Q: The target is DNA polymerase III PolC-type, from Bacillaceae.

Target sequence: MKNFVAFDFETANISRTSVCSIGMVFVENNKVKETVYELINPEGYFDPRNTAIHGITEEDVVNAPTFDVFYEGVKDKLDNQLMVAHFLPFDGYVLRDSLTRYGLTPVSKQLMCSCQLSKKLLPDLPSHSLKTMSRYFGIQLDQHHHALDDARACAEIFIQLTELGRIEDAKTLASVTGIRVGELTANSFRTSRVGKKSGVKRNMEVKRARM

Starting minibinder: MIVTENDLKFLDIMIAELKKIIKEVPPEKVSKELADKFISLHEKKAKELGVSDDMQFGVAYFLRKFAQKNGQFRMGNYLKDFGEDFAIEKLEGD

Predicted starting complex, target first:
Amino acid sequence: MKNFVAFDFETANISRTSVCSIGMVFVENNKVKETVYELINPEGYFDPRNTAIHGITEEDVVNAPTFDVFYEGVKDKLDNQLMVAHFLPFDGYVLRDSLTRYGLTPVSKQLMCSCQLSKKLLPDLPSHSLKTMSRYFGIQLDQHHHALDDARACAEIFIQLTELGRIEDAKTLASVTGIRVGELTANSFRTSRVGKKSGVKRNMEVKRARM
Amino acid sequence: MIVTENDLKFLDIMIAELKKIIKEVPPEKVSKELADKFISLHEKKAKELGVSDDMQFGVAYFLRKFAQKNGQFRMGNYLKDFGEDFAIEKLEGD
């Protein structure tokens, strides 16, 4: 898993379709080859509480492209890629829902979560946040909550994790960690997940949560 | 996906409760029991205000980021796990 695109979004409000910045880091043979940073006009409301976290205002994005314009410019580079986010359950849904908002059909891609992988390989750490993992691996994180800086840290963390676990491909990933890669295609969306082989069913029933 | 007045009211309530935990409880002392009480309040208030599953997830993600920014790493971990389980159970249909 030495070829991938790390990505991170910032959102203007609590809606997953309110992307106001995008960071992407293209990695080939475990080396950063290209980075992309864009401010995005979410065509919507900016919540001051979101701005307090990431520093982006409506004024910053007034002349920025909309998500669809950005996606059309980058989509060929994403085709059949492994895409990695540090918290895939959010950024994966943001990607899917933003495509749906603009009537776009996704190019085929696989999905992974560097946070999930870190929990499997380094279970004894007190946290697997982007900040903790960056500190653990000695990775510089200059502007946390900046989409490109966060995506770069995610890429470097993922490189370190796959080297640590000697994870070469999806088959090795499954055998070492039990994680199955996710996907986003024209016909499917699934986040990366731990496979169930014993008598434990993953979130299938509410018997743990209700009672 | 449209953010409603009740969604913002829900966010305000949950931020206020999280701020109390940040002020009163050292990060290393946050228990699973405390986190479960906070999550139960999240679910209760979302139901009372008619907050959609999509917006409940959005608020949970924001609360996680807010906790992390304020050094509440254990609460942040619990909120991260809650958000993951919520998305799988409610948004993916698994």

All structures and binding effects here are computed predictions, not experimental measurements.

What does the binder substitution G58N do in helix 3?

A: It is predicted to stabilize the complex greatly. Glycine only grazes target I14, whereas asparagine packs against target I14 and R16, hydrogen-bonding to R16 and the I14 backbone. It probably fills unused space while satisfying polar groups. G58N enters the working design.

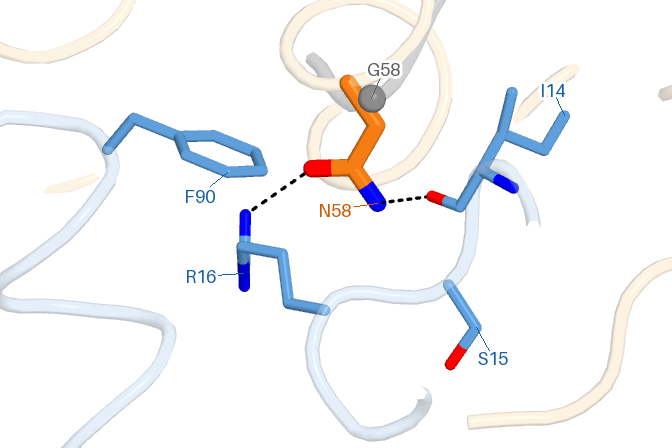
G58N near target I14, S15 and R16, with the old side chain gray, the new one orange and target residues blue. Dashes in these pictures mark polar contacts in a single prediction; the description keeps to bonds found in a majority of the models.

Q: What about D54E with M55F, also in helix 3?

A: Computed binding goes down sharply, so both are dropped. D54 forms a salt bridge with target R16, and M55 rests against target I14. The variant cannot be placed reliably, so crowding by the larger side chains is only a guess.

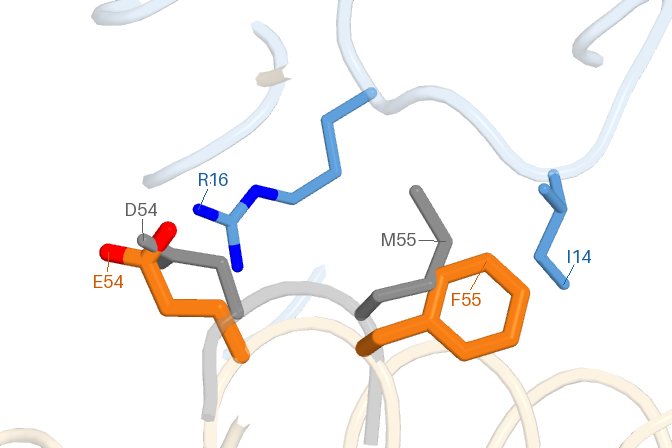
D54E and M55F near target I14 and R16.

Q: And D12N in helix 1 with F57L in helix 3?

A: The pair is predicted to impair binding severely and is discarded. Binder position 12 trades its salt bridge with target R49 for a hydrogen bond, while position 57 leaves target P89 and F90 for Y93. Losing either the charge or the aromatic packing could be responsible.

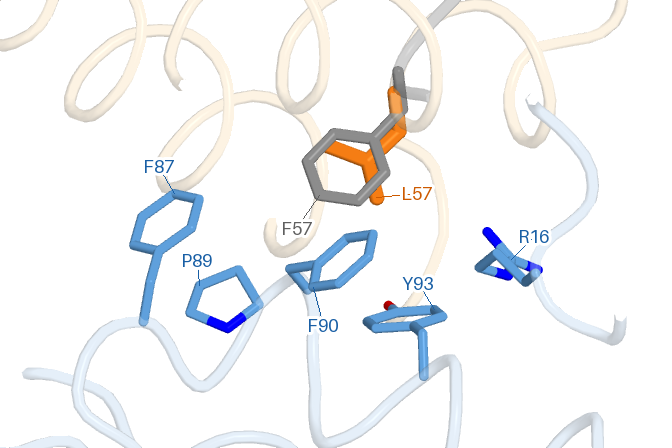
F57L among target P89, F90 and Y93.

Q: How does Y61E fare in helix 3?

A: Predicted binding is essentially unchanged, and Y61 stays. Glutamate lies against target F87 and F90 as tyrosine does, suggesting that the ring is dispensable.

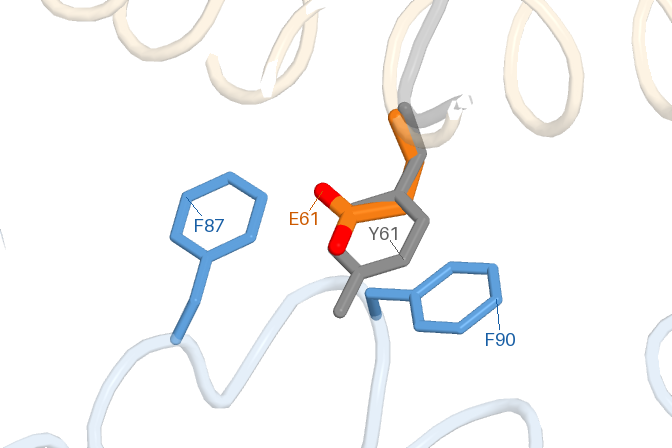
Y61E beside target F87 and F90.

Q: What happens with L11E in helix 1 and V59S in helix 3?

A: They are predicted to destabilize the complex greatly, and neither is kept. The binder shifts, and its position 11 moves from target R49 to I14. Position 59 only brushes I14 either way. Two polar replacements may undermine the hydrophobic packing that seats these helices.

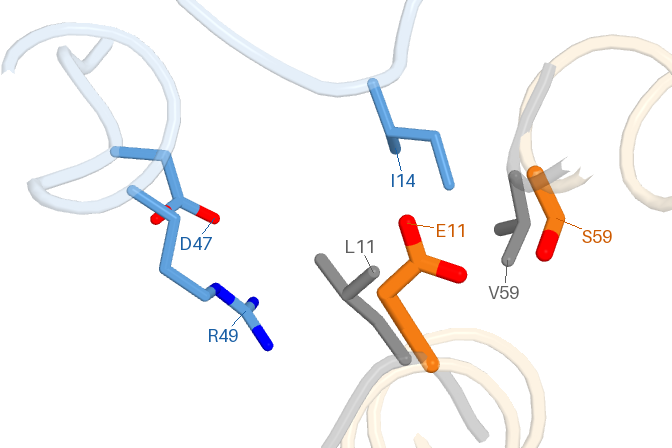
L11E and V59S near target I14, D47 and R49.

Q: Suppose a round combines D7I in helix 1 with F62Q in helix 3?

A: Predicted binding is greatly reduced, so the working design stands. F62 spans target R49, N50 and I53, whereas glutamine lies against I14 instead. Binder position 7 remains peripheral. Losing the broad aromatic face is the likelier cause, though it is not isolated.

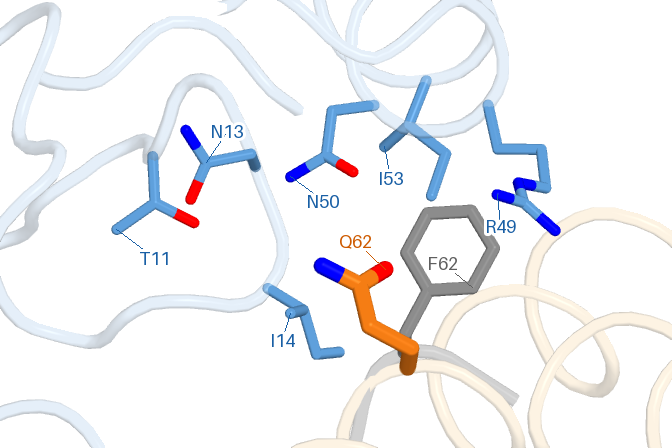
F62Q with target I14, R49, N50 and I53.

Q: And F62N with the helix 4 substitution L91Y?

A: Computed binding again goes far down, and both are rejected. N62 hydrogen-bonds to target N50 but gives up the ring's packing, and Y91 hardly reaches target Y93, which leucine sits against. The binder also shifts, and its K65 loses a salt bridge to target E10. Either substitution could contribute.

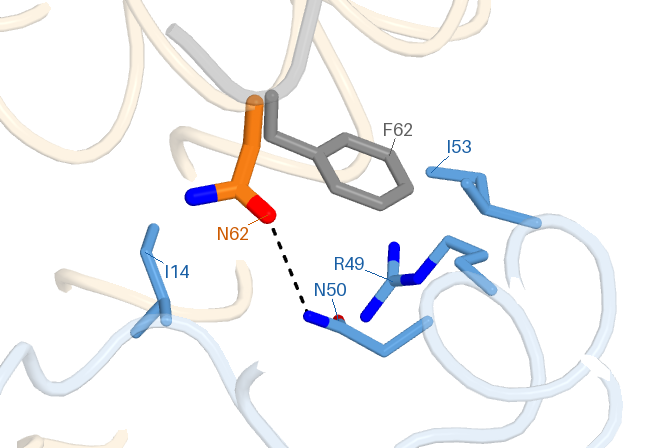
F62N facing target R49, N50 and I53.

Q: What do M1Q and D94N do at the binder's ends?

A: Together they are predicted to improve binding, and both are carried forward. M1 contacts target S15, while Q1 hydrogen-bonds to the backbone of target R16. Binder I15 also gains contact with target R49. Position 94 has no lasting contact either way, so glutamine's fit to the target loop is a plausible but unproven explanation.

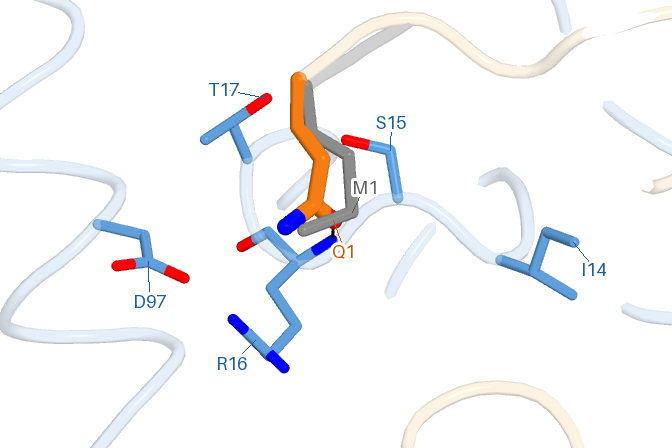
M1Q near target S15, R16 and D97.

Q: What comes of F57I with F62T?

A: This round is predicted to destabilize the complex greatly, so both phenylalanines remain. I57 loses hold of target P89 and F90, and T62 merely skims target I14, N50 and I53. These short, beta-branched side chains probably lack the reach of the rings, and may also suit a helix less well.

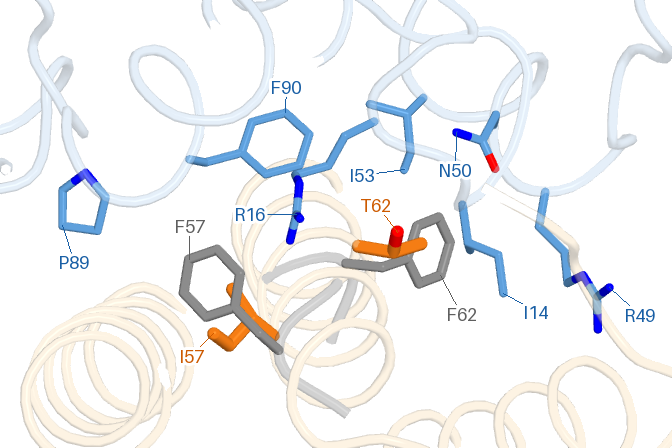
F57I and F62T near target R49, N50, I53, P89 and F90.

Q: How about D12Q, paired with E92M in the binder's tail?

A: Predicted binding is much reduced, so neither stays. Salt bridges to target R49 and R193 give way to a hydrogen bond with R49 and packing against target T191. Neutral side chains seem poor replacements opposite these arginines, though the two effects cannot be separated.

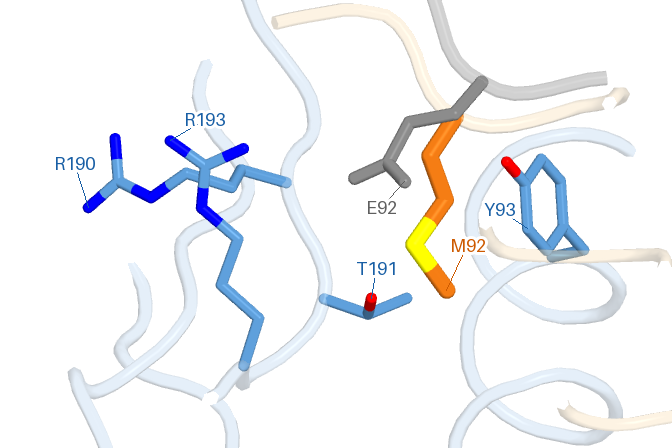
E92M near target Y93, T191 and R193.

Q: And L11T in helix 1 with K69L in helix 3?

A: Computed binding goes down steeply, and both are set aside. L69 still meets target I53 but cannot make lysine's hydrogen bond to its backbone. T11 stays against target R49, although binder I15 loses that contact. The missing bond or the thinner packing could explain the drop.

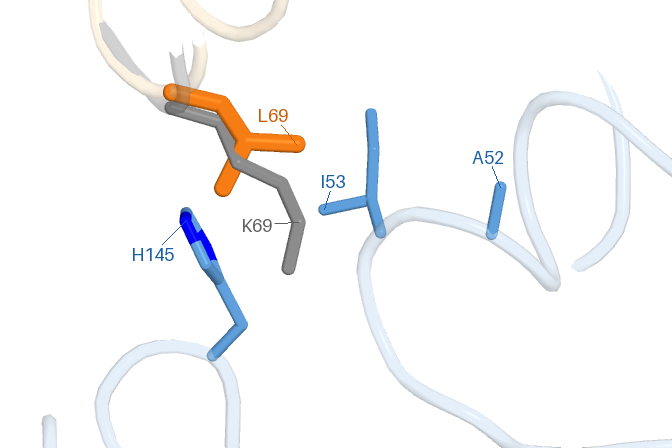
K69L beside target A52, I53 and H145.

Q: What follows from R64F in helix 3 with G83A in helix 4?

A: Predicted binding is improved, and both join the working design. F64 loses arginine's contact with target F87, which A83 just reaches. Binder Q68 gains a hydrogen bond to target H144, but other interactions disappear, including the salt bridge from binder K65 to target E10. The contacts do not readily explain the gain; alanine may steady its helix better than glycine.

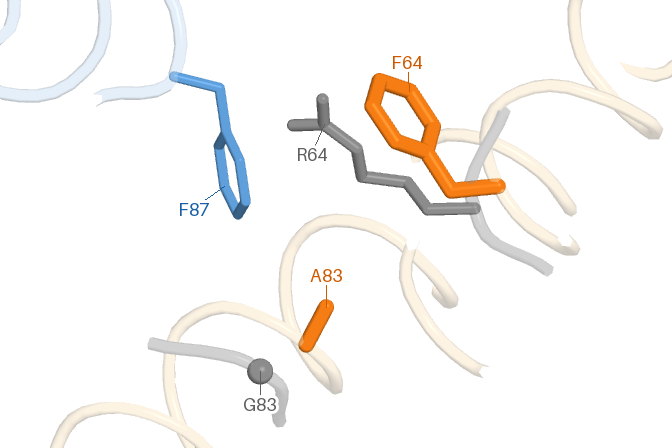
R64F and G83A with target F87.

Q: What does K65Q do in helix 3?

A: Computed binding holds about level, so K65 stays. Lysine now only grazes target I53, H144 and H145, while glutamine settles against I53. The charge seems to matter little here.

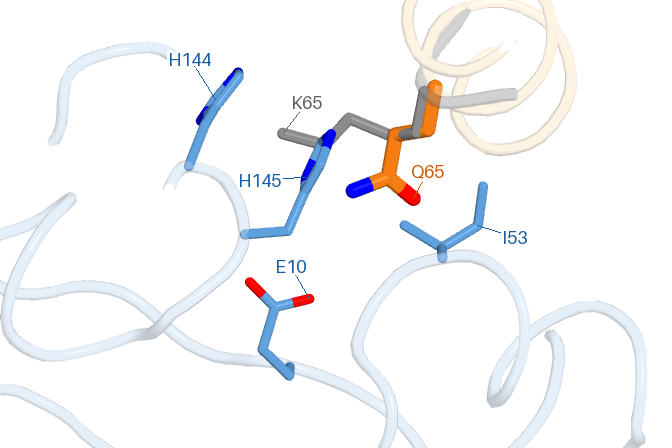
K65Q near target E10, I53, H144 and H145.

Q: And if K65Q is joined by K80S, in helix 4?

A: Predicted binding is again roughly unchanged, and neither is adopted. Q65 makes only glancing contacts. K80 lies against target F87 and C115 but near the positive K119, so serine may relieve repulsion at the cost of packing.

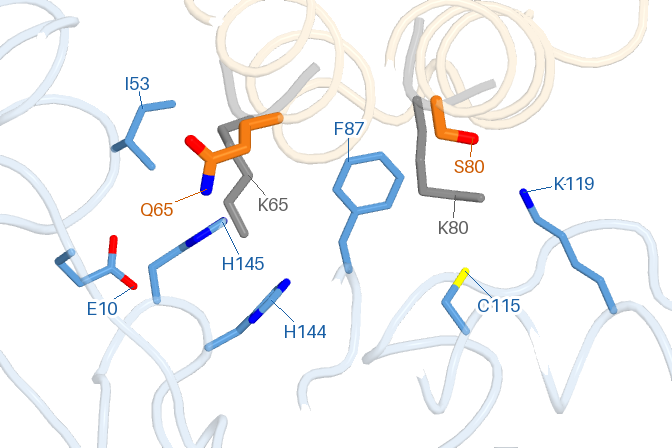
K65Q and K80S near target I53, F87, C115 and K119.

Q: How does V3L, in the binder's opening loop, fare with D12Y?

A: The pair is predicted to impair binding and is not kept. L3 retains contact with target I14 but loses S15. Y12 lies along target R49 and hydrogen-bonds to it and D47, which may not make up for the lost salt bridge.

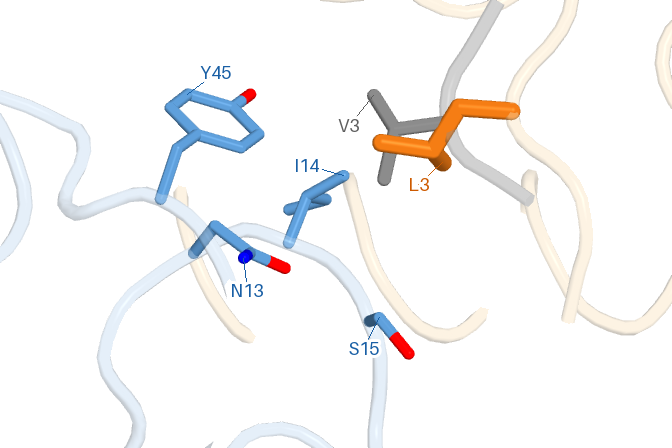
V3L near target N13, I14, S15 and Y45.

Q: Which design ranks best overall?

A: The one carrying M1Q, G58N, R64F, G83A and D94N. Its interface is confidently modelled, and its predicted binding is greatly improved over the start.

Final minibinder: QIVTENDLKFLDIMIAELKKIIKEVPPEKVSKELADKFISLHEKKAKELGVSDDMQFNVAYFLFKFAQKNGQFRMGNYLKDFAEDFAIEKLEGN

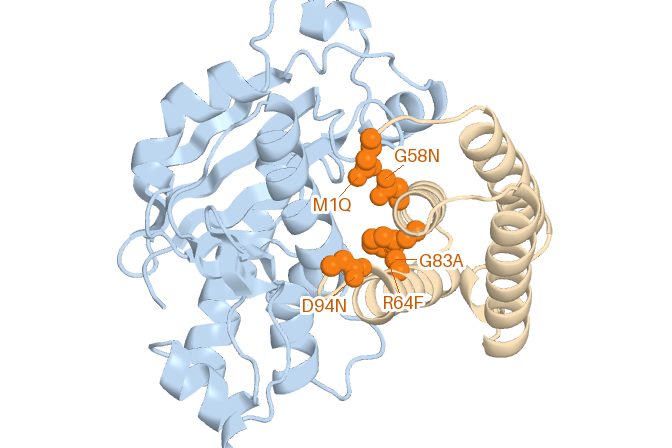
The final complex, with the target pale blue, the binder pale orange and side chains that differ from the start as orange spheres.

Q: What does this target want from a binder?

A: Most clearly, the predictions favor asparagine at binder position 58, packing and hydrogen-bonding against target I14 and R16. Paired substitutions also point to phenylalanines at 57, against target P89 and F90, and at 62, against target R49, N50 and I53. They suggest keeping the acidic D12, D54 and E92 opposite target R49, R16 and R193, along with hydrophobic L11 and hydrogen-bonding K69. Q1 with N94, and F64 with A83, are favored as pairs, while binder positions 61, 65 and 80 tolerate the polar replacements tried. The predictions argue against shrinking the two interface phenylalanines, neutralizing positions 12 and 92, or enlarging 54 and 55 together.